Designing a minibinder against a Bacillaceae FeS cluster biogenesis domain-containing protein

Target sequence: MVITEKAKTFITKVMEENEADTLRFTFEGAGCCGPQLGLSLDNPQTTDRLKNINGIQVAINEQMASIIEGVTFDAEETGEGVQFVLLGLNQCC

Starting binder sequence: SRRIYRFRGVIFSVRRERGFVEIGARIVRGGVIYDIFQMIDAKLFSEKRLLRVMRRIVRKFLH

In silico complex, binder last:
């Protein structure tokens, strides 16, 4: 997984404001284009794989760890607040 | 607690976290998957703001 500098800047601020040490990617169920991911600031579960990416402590569900290898975590500021985007998940037809 | 909304053919998941509300969506365009997570300060969250976010995401990623 790649965390862009924009994503690092914004997610670090969100984590600090919420007193979180870990950015957690959760499994939210199966979708038509593969597993659905969620973003959480909860403490890691014992089954999560821990990684340090661009200085961010990341926890990801063990079954999802290989899927996120090619994924980019990016961010931008919008009129409604910060928006994060995951890119490079499995393509669907 | 998680709520599901359907808007303009997109399924939005709204979940309250500590300090913020997360609005998540998956949009597939041109064979590319975009998993989007919009954060709104929990103090500022409203159904009107949710509607604005959903419209903005659809406009940005679908047209």
């Amino acid at each position: 997984m790649v965390i862009t500098e924009k994503a690092k800047t914004f997610i670090t601020k969100v984590m600090e404001e919420n007193e979180a040490d870990t950015l957690r990617f959760t499994f939210e169920g199966a979708g038509c284009c593969g597993p659905q991911l969620g973003l959480s600031l909860d403490n890691p579960q014992t089954t999560d794989r821990l990684k340090n990416i661009n200085g961010i402590q990341v926890a990801i569900n063990e079954q999802m760890a290989s899927i996120i290898e090619g994924v980019t975590f990016d961010a931008e500021e919008t009129g409604e607040g910060v928006q994060f985007v995951l890119l490079g998940l499995n393509q669907c037809c | 607690s998680r709520r599901i909304y359907r808007f303009r053919g997109v399924i939005f998941s709204v979940r309250r976290e500590r300090g913020f509300v997360e609005i998540g969506a998956r949009i597939v365009r041109g064979g590319v998957i975009y998993d989007i997570f919009q954060m709104i300060d929990a103090k500022l969250f409203s159904e009107k703001r949710l509607l604005r976010v959903m419209r903005r995401i659809v406009r940005k990623f679908l047209h």

All structures and effects described here are computed predictions rather than measurements, and real binding may differ.

1. Problem: The starting design is the first template, the best design so far. What does F20Y, in binder strand 3, do to it? Solution: Predicted affinity is essentially unchanged, so Phe20 stays. Either ring rests against target Asn18 and Leu41, and the added hydroxyl finds no hydrogen-bond partner on the target.

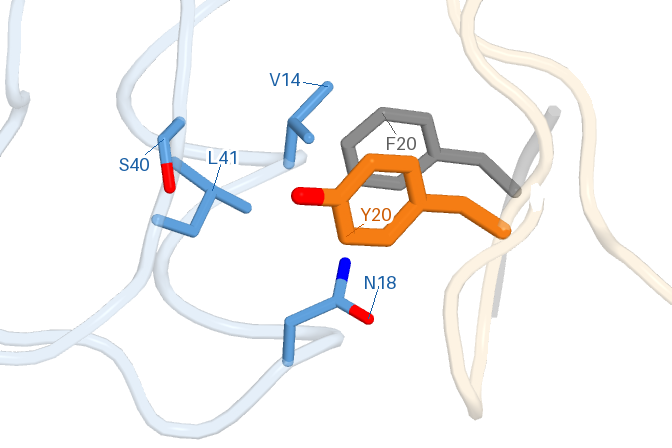
F20Y near target Asn18 and Leu41, with the old side chain gray, the new one orange and target residues blue. Each close-up shows one of several predicted models, with close polar atoms joined by dashes; the description keeps to bonds found in a majority of the models.

2. Problem: How does G19N, in a binder loop, fare? Solution: It is predicted to improve binding, and this variant becomes the template. Glycine only grazes target Asn18, whereas asparagine hydrogen-bonds to it and to the backbone of target Glu17. The amide appears well suited to this polar patch of helix.

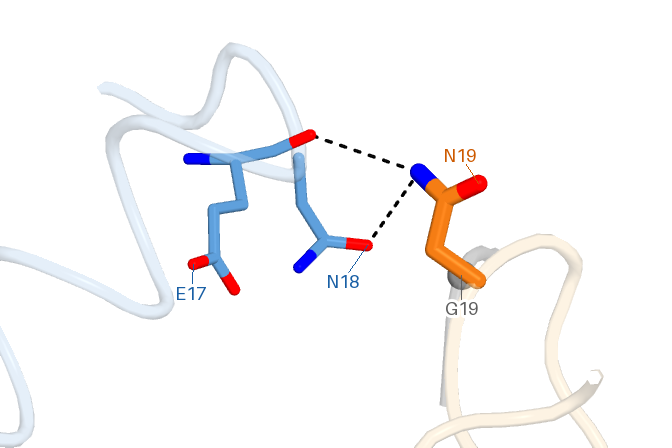
G19N beside target Glu17 and Asn18.

3. Problem: What follows from D35W in binder strand 4? Solution: The variant roughly matches the template in silico and is not kept. Like aspartate, tryptophan pairs through its backbone with target Leu86. It trades contact with target Leu89 for Leu37 and bonds to the target's Pro35 backbone, while binder Arg26 loses its own bond there, so gains and losses may cancel.

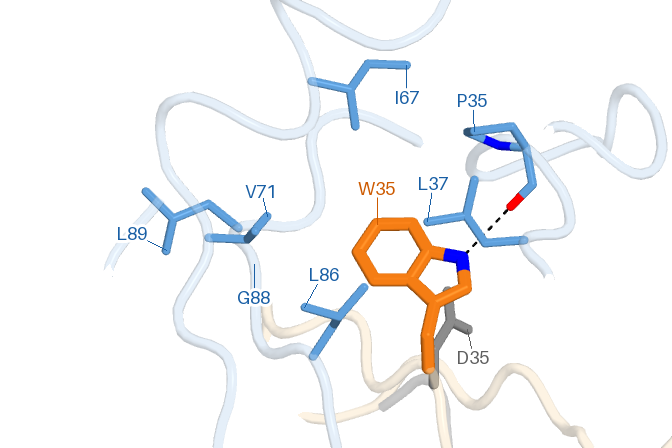
D35W among target Pro35, Leu37, Leu86 and Leu89.

4. Problem: What about D35P at the same position? Solution: Predicted affinity decreases sharply. Backbone pairing with target Leu86 survives, but binder Arg26 loses its bonds to target Gly34 and Pro35. Proline's rigid ring generally fits strands poorly and may distort this one.

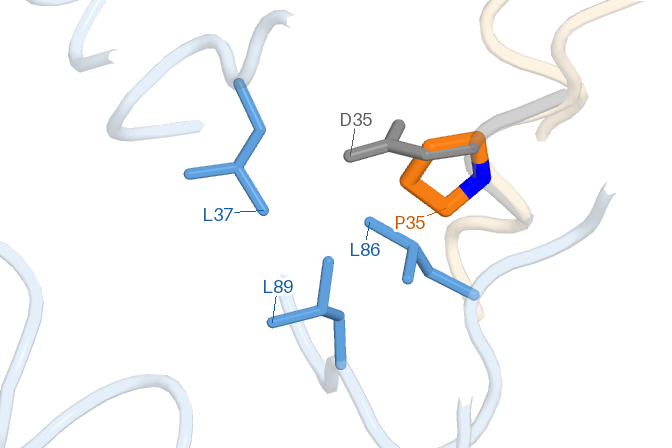
D35P near target Leu37, Leu86 and Leu89.

5. Problem: How does the complex respond to Q38L in binder strand 4? Solution: The mutation is predicted to destabilize it greatly. Glutamine hydrogen-bonds to target Thr78 and Gln83 and to the target backbone at Gly81 and Val82. Nonpolar leucine keeps only the packing against Gln83, and the backbone pairing of binder Met39 with target Val82 also disappears.

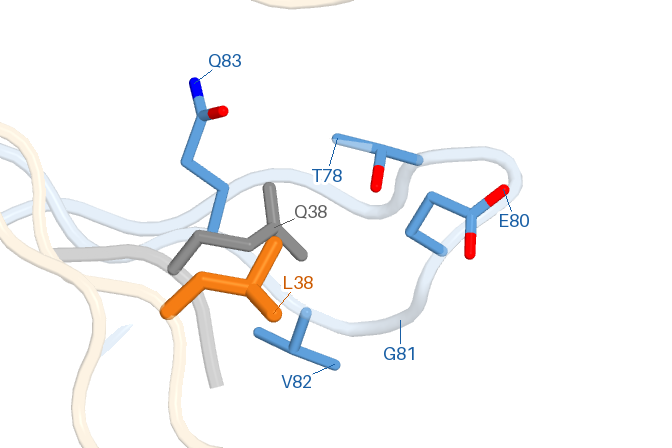
Q38L with target Thr78, Gly81, Val82 and Gln83.

6. Problem: What does V53H do in the binder's helix? Solution: It underperforms the template in silico. Histidine retains valine's contact with target Glu80 and adds a hydrogen bond, but binder Gln38 loses its bond to target Gly81, and binder Met39 its packing against target Val82. The larger ring may nudge this target loop out of place.

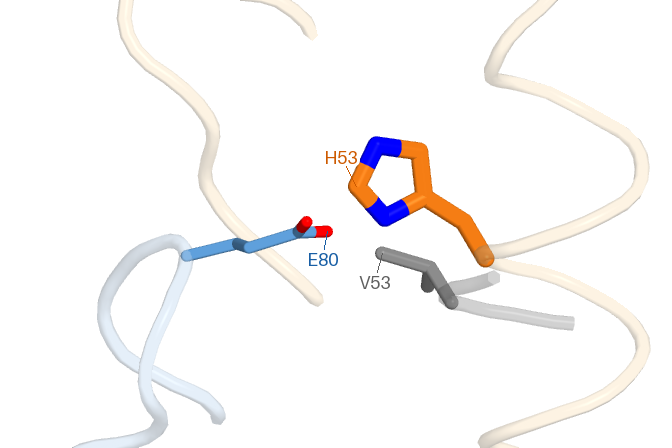
V53H beside target Glu80.

7. Problem: What is the effect of R26K in binder strand 3? Solution: It is predicted to impair binding severely. Arginine lies against target Gln36 and hydrogen-bonds to the target backbone at Cys33, Gly34 and Pro35, while lysine holds only Pro35. Both are positive, so arginine's broad, hydrogen-donating guanidinium group probably matters more than charge alone.

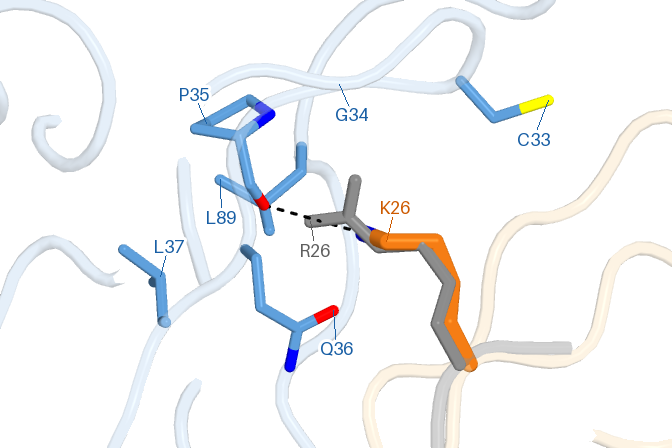
R26K along target Cys33, Gly34, Pro35 and Gln36.

8. Problem: How does F61R, late in the binder's helix, compare with the template? Solution: Predicted affinity decreases. Phenylalanine brushes target Gln83 and Val85, whereas arginine finds no lasting partner. Binder Asn19 also loses its bond to target Asn18, though the local contacts are too light to explain the result clearly.

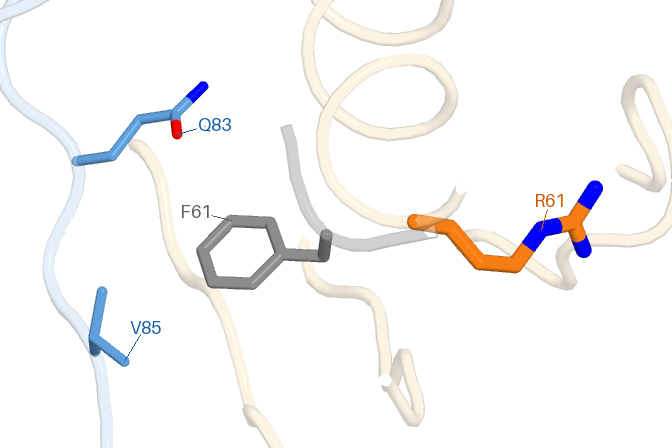
F61R near target Gln83 and Val85.

9. Problem: What happens with R52Q, also in the helix? Solution: Predicted affinity holds about level, and the template stands. The salt bridges from binder Arg52 and Arg49 to target Glu80 both vanish. Binder Arg56 still pairs with that glutamate, which may make the others dispensable.

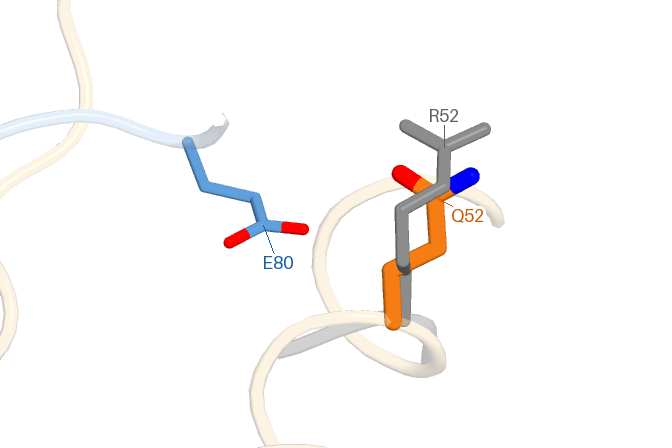
R52Q beside target Glu80.

10. Problem: What comes of I33L in binder strand 4? Solution: The variant underperforms by a wide margin in silico. Isoleucine sits against target Leu89 and Asn90; leucine keeps Asn90 but exchanges Leu89 for target Cys33, to which binder Arg26 no longer bonds. With hydrophobicity so similar, the branching of the side chain is the likely cause.

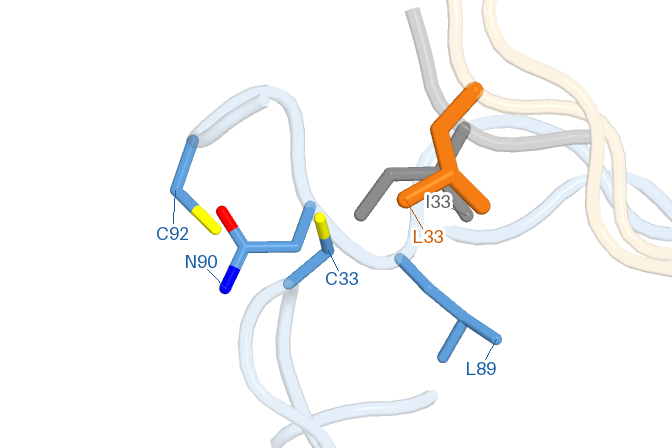
I33L among target Cys33, Leu89 and Asn90.

11. Problem: How does R15N, in binder strand 2, turn out? Solution: It is predicted to destabilize the complex. Arginine hydrogen-bonds to the backbone of target Leu39, while asparagine makes no persistent contact, presumably because it is too short to span the gap.

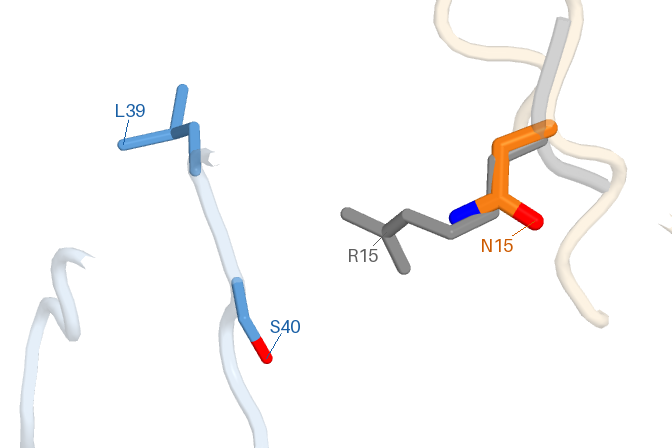
R15N near target Leu39 and Ser40.

12. Problem: Back in binder strand 4, what does Q38A do? Solution: Predicted affinity decreases, though less than with leucine. Alanine gives up glutamine's hydrogen bonds and scarcely reaches target Val82 and Gln83. Binder Met39 keeps its backbone pairing this time, which may account for the milder loss.

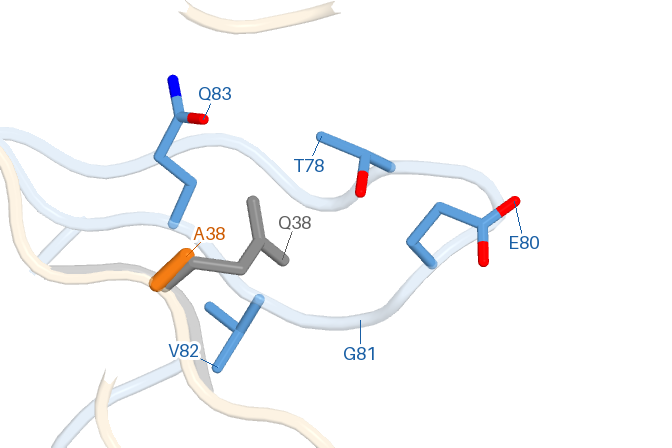
Q38A with target Thr78, Val82 and Gln83.

13. Problem: How does R26M in binder strand 3 perform? Solution: A large decrease in affinity is predicted. Methionine touches target Cys33 and Gln36 but makes none of arginine's bonds to the loop backbone. A long side chain without hydrogen-bond donors seems insufficient here.

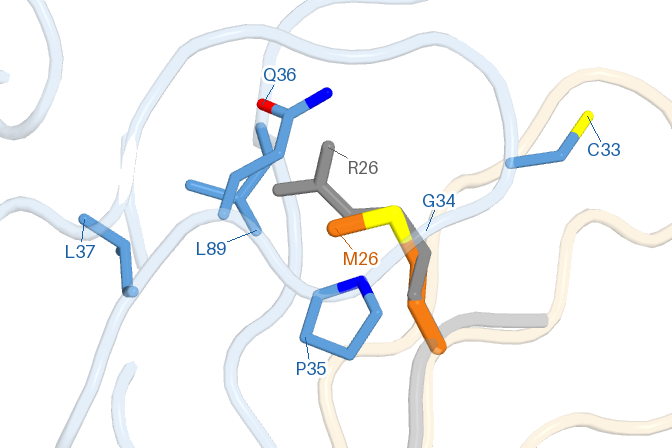
R26M along target Cys33, Gly34, Pro35 and Gln36.

14. Problem: What results from Q38R in binder strand 4? Solution: It is predicted to impair binding greatly. Arginine bonds to the target backbone at Glu80 and Val82 but lacks glutamine's bonds to target Thr78, Gly81 and Gln83. As with leucine, binder Met39 loses its pairing with target Val82, suggesting that an ill-fitting side chain here disturbs the adjacent backbone.

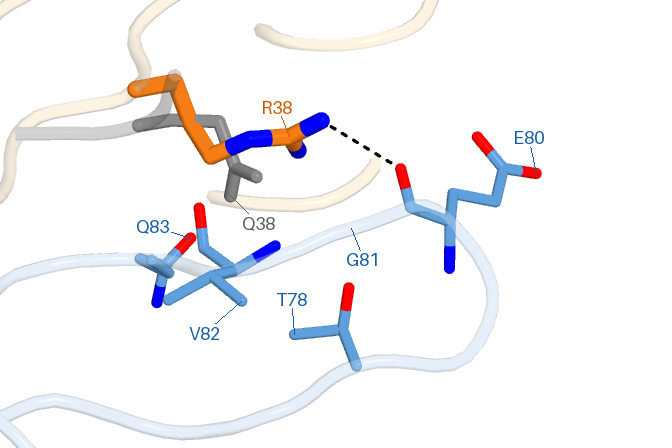
Q38R with target Thr78, Glu80, Val82 and Gln83.

15. Problem: What does R26F bring to binder strand 3? Solution: The variant falls far short of the template in silico. The ring lies along the target from Cys33 to Gln36, yet cannot donate arginine's hydrogen bonds. Packing is apparently no substitute for them on this polar backbone.

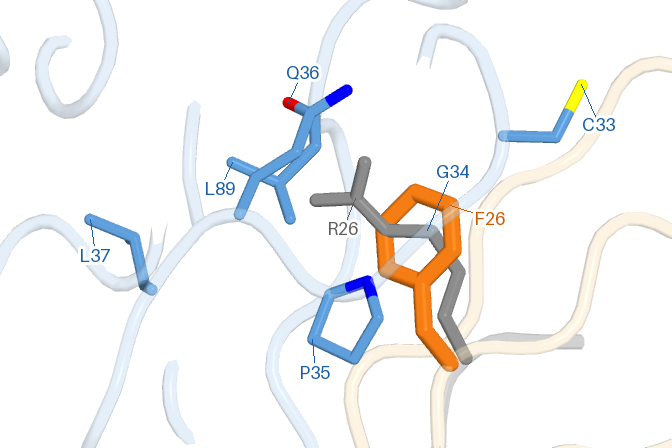
R26F along target Cys33, Gly34, Pro35 and Gln36.

16. Problem: How does R49W in the binder's helix affect the complex? Solution: It is predicted to destabilize it. Tryptophan replaces the salt bridge to target Glu80 with packing and a bond to that residue's backbone, while binder Gln38 loses its bonds to target Thr78 and Gly81. Since R52Q loses the same bridge without clear cost, disturbance by the bulky ring is the likelier reason.

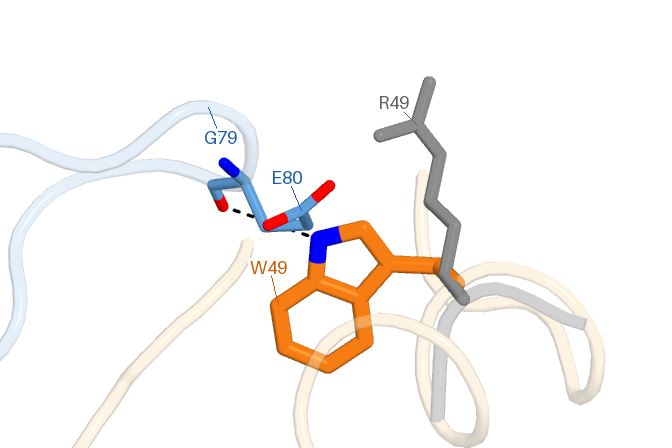
R49W beside target Gly79 and Glu80.

17. Problem: What is the outcome of F37T in binder strand 4? Solution: Little change in binding is predicted, and Phe37 stays. Phenylalanine covers target Leu37, Gly38, Leu39 and Leu86. Threonine touches only Leu39 of these but preserves the backbone pairing with target Phe84. Its preference for strands, or new contacts from binder Tyr34 and Asp35, may compensate.

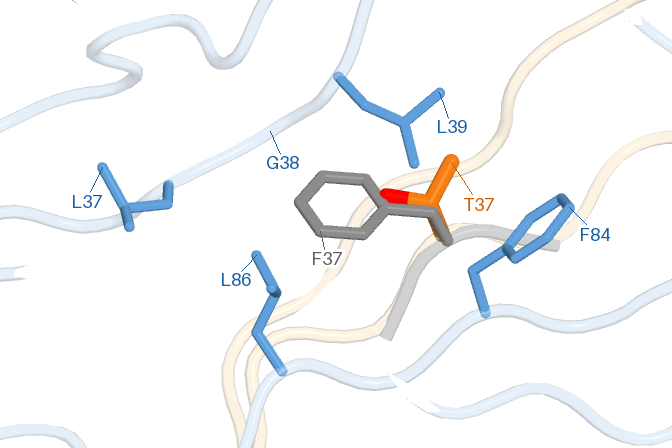
F37T among target Leu37, Leu39, Phe84 and Leu86.

18. Problem: Further along that strand, how does I40Y fare? Solution: Predicted affinity decreases steeply. Isoleucine hardly meets target Glu80, whereas tyrosine presses against it and bonds to its backbone. However, binder Asn19 and Phe20 lose their hold on target Asn18, so accommodating the ring may shift the binder.

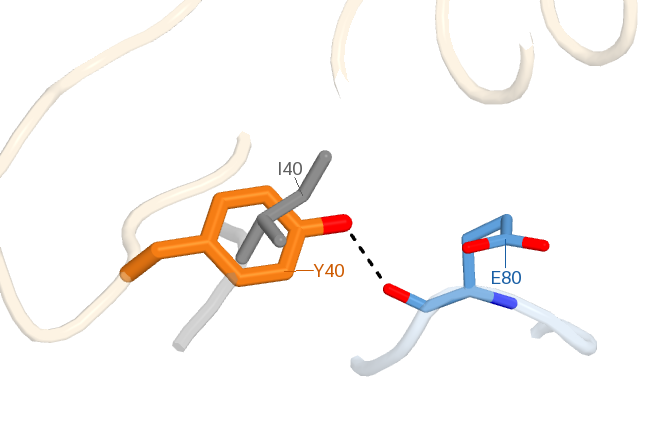
I40Y beside target Glu80.

19. Problem: What does E22L do in binder strand 3? Solution: Predicted affinity increases, and the mutation is kept. Both side chains lie against target Leu39, but leucine offers it a nonpolar partner and probably avoids the cost of partly burying a charge. Binder Met39 also gains contact with target Val14.

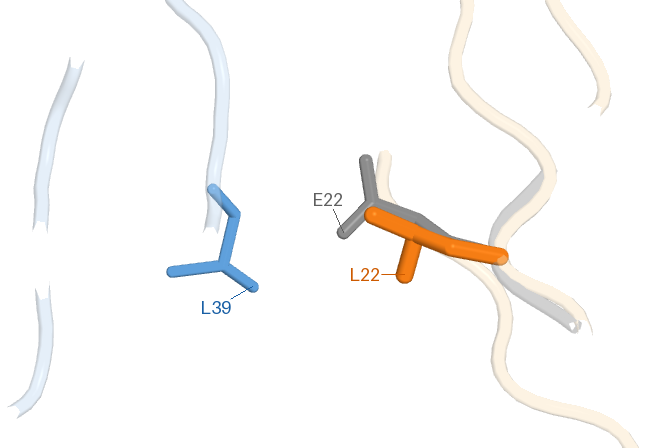
E22L beside target Leu39.

The best design overall carries G19N and E22L and outperforms the starting design in silico: SRRIYRFRGVIFSVRRERNFVLIGARIVRGGVIYDIFQMIDAKLFSEKRLLRVMRRIVRKFLH

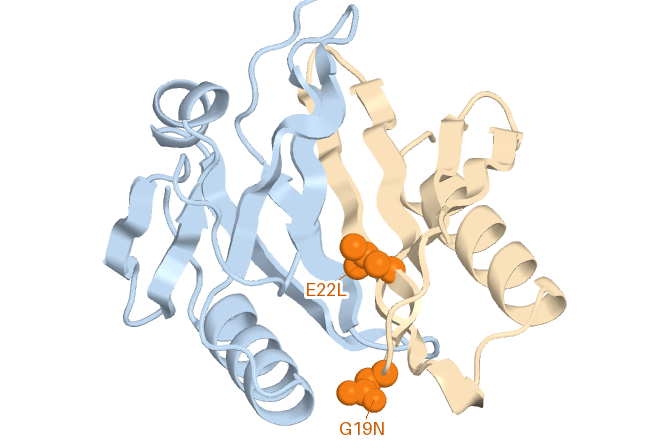
The final complex, with the target pale blue, the binder pale orange and the G19N and E22L side chains as orange spheres.

The predictions favor a binder whose strand 4 pairs with the target's strand, joining binder residues 35, 37 and 39 to target Leu86, Phe84 and Val82. They also favor precisely placed hydrogen bonds: binder Arg26 to the target backbone around Gly34 and Pro35, and binder Gln38 to the target segment from Thr78 to Gln83. No replacement tried matches either residue. Elsewhere on the binder, they prefer a long donor at position 15, an amide at 19, nonpolar leucine at 22, isoleucine over leucine at 33 and phenylalanine over arginine at 61.

The modelled binder tolerates Tyr20, Trp35, Thr37 or Gln52 without clear gain. The predictions argue against proline at binder position 35 and against the bulky rings tried at 40, 49 and 53, whose new hydrogen bonds to target Glu80 come with lost contacts elsewhere.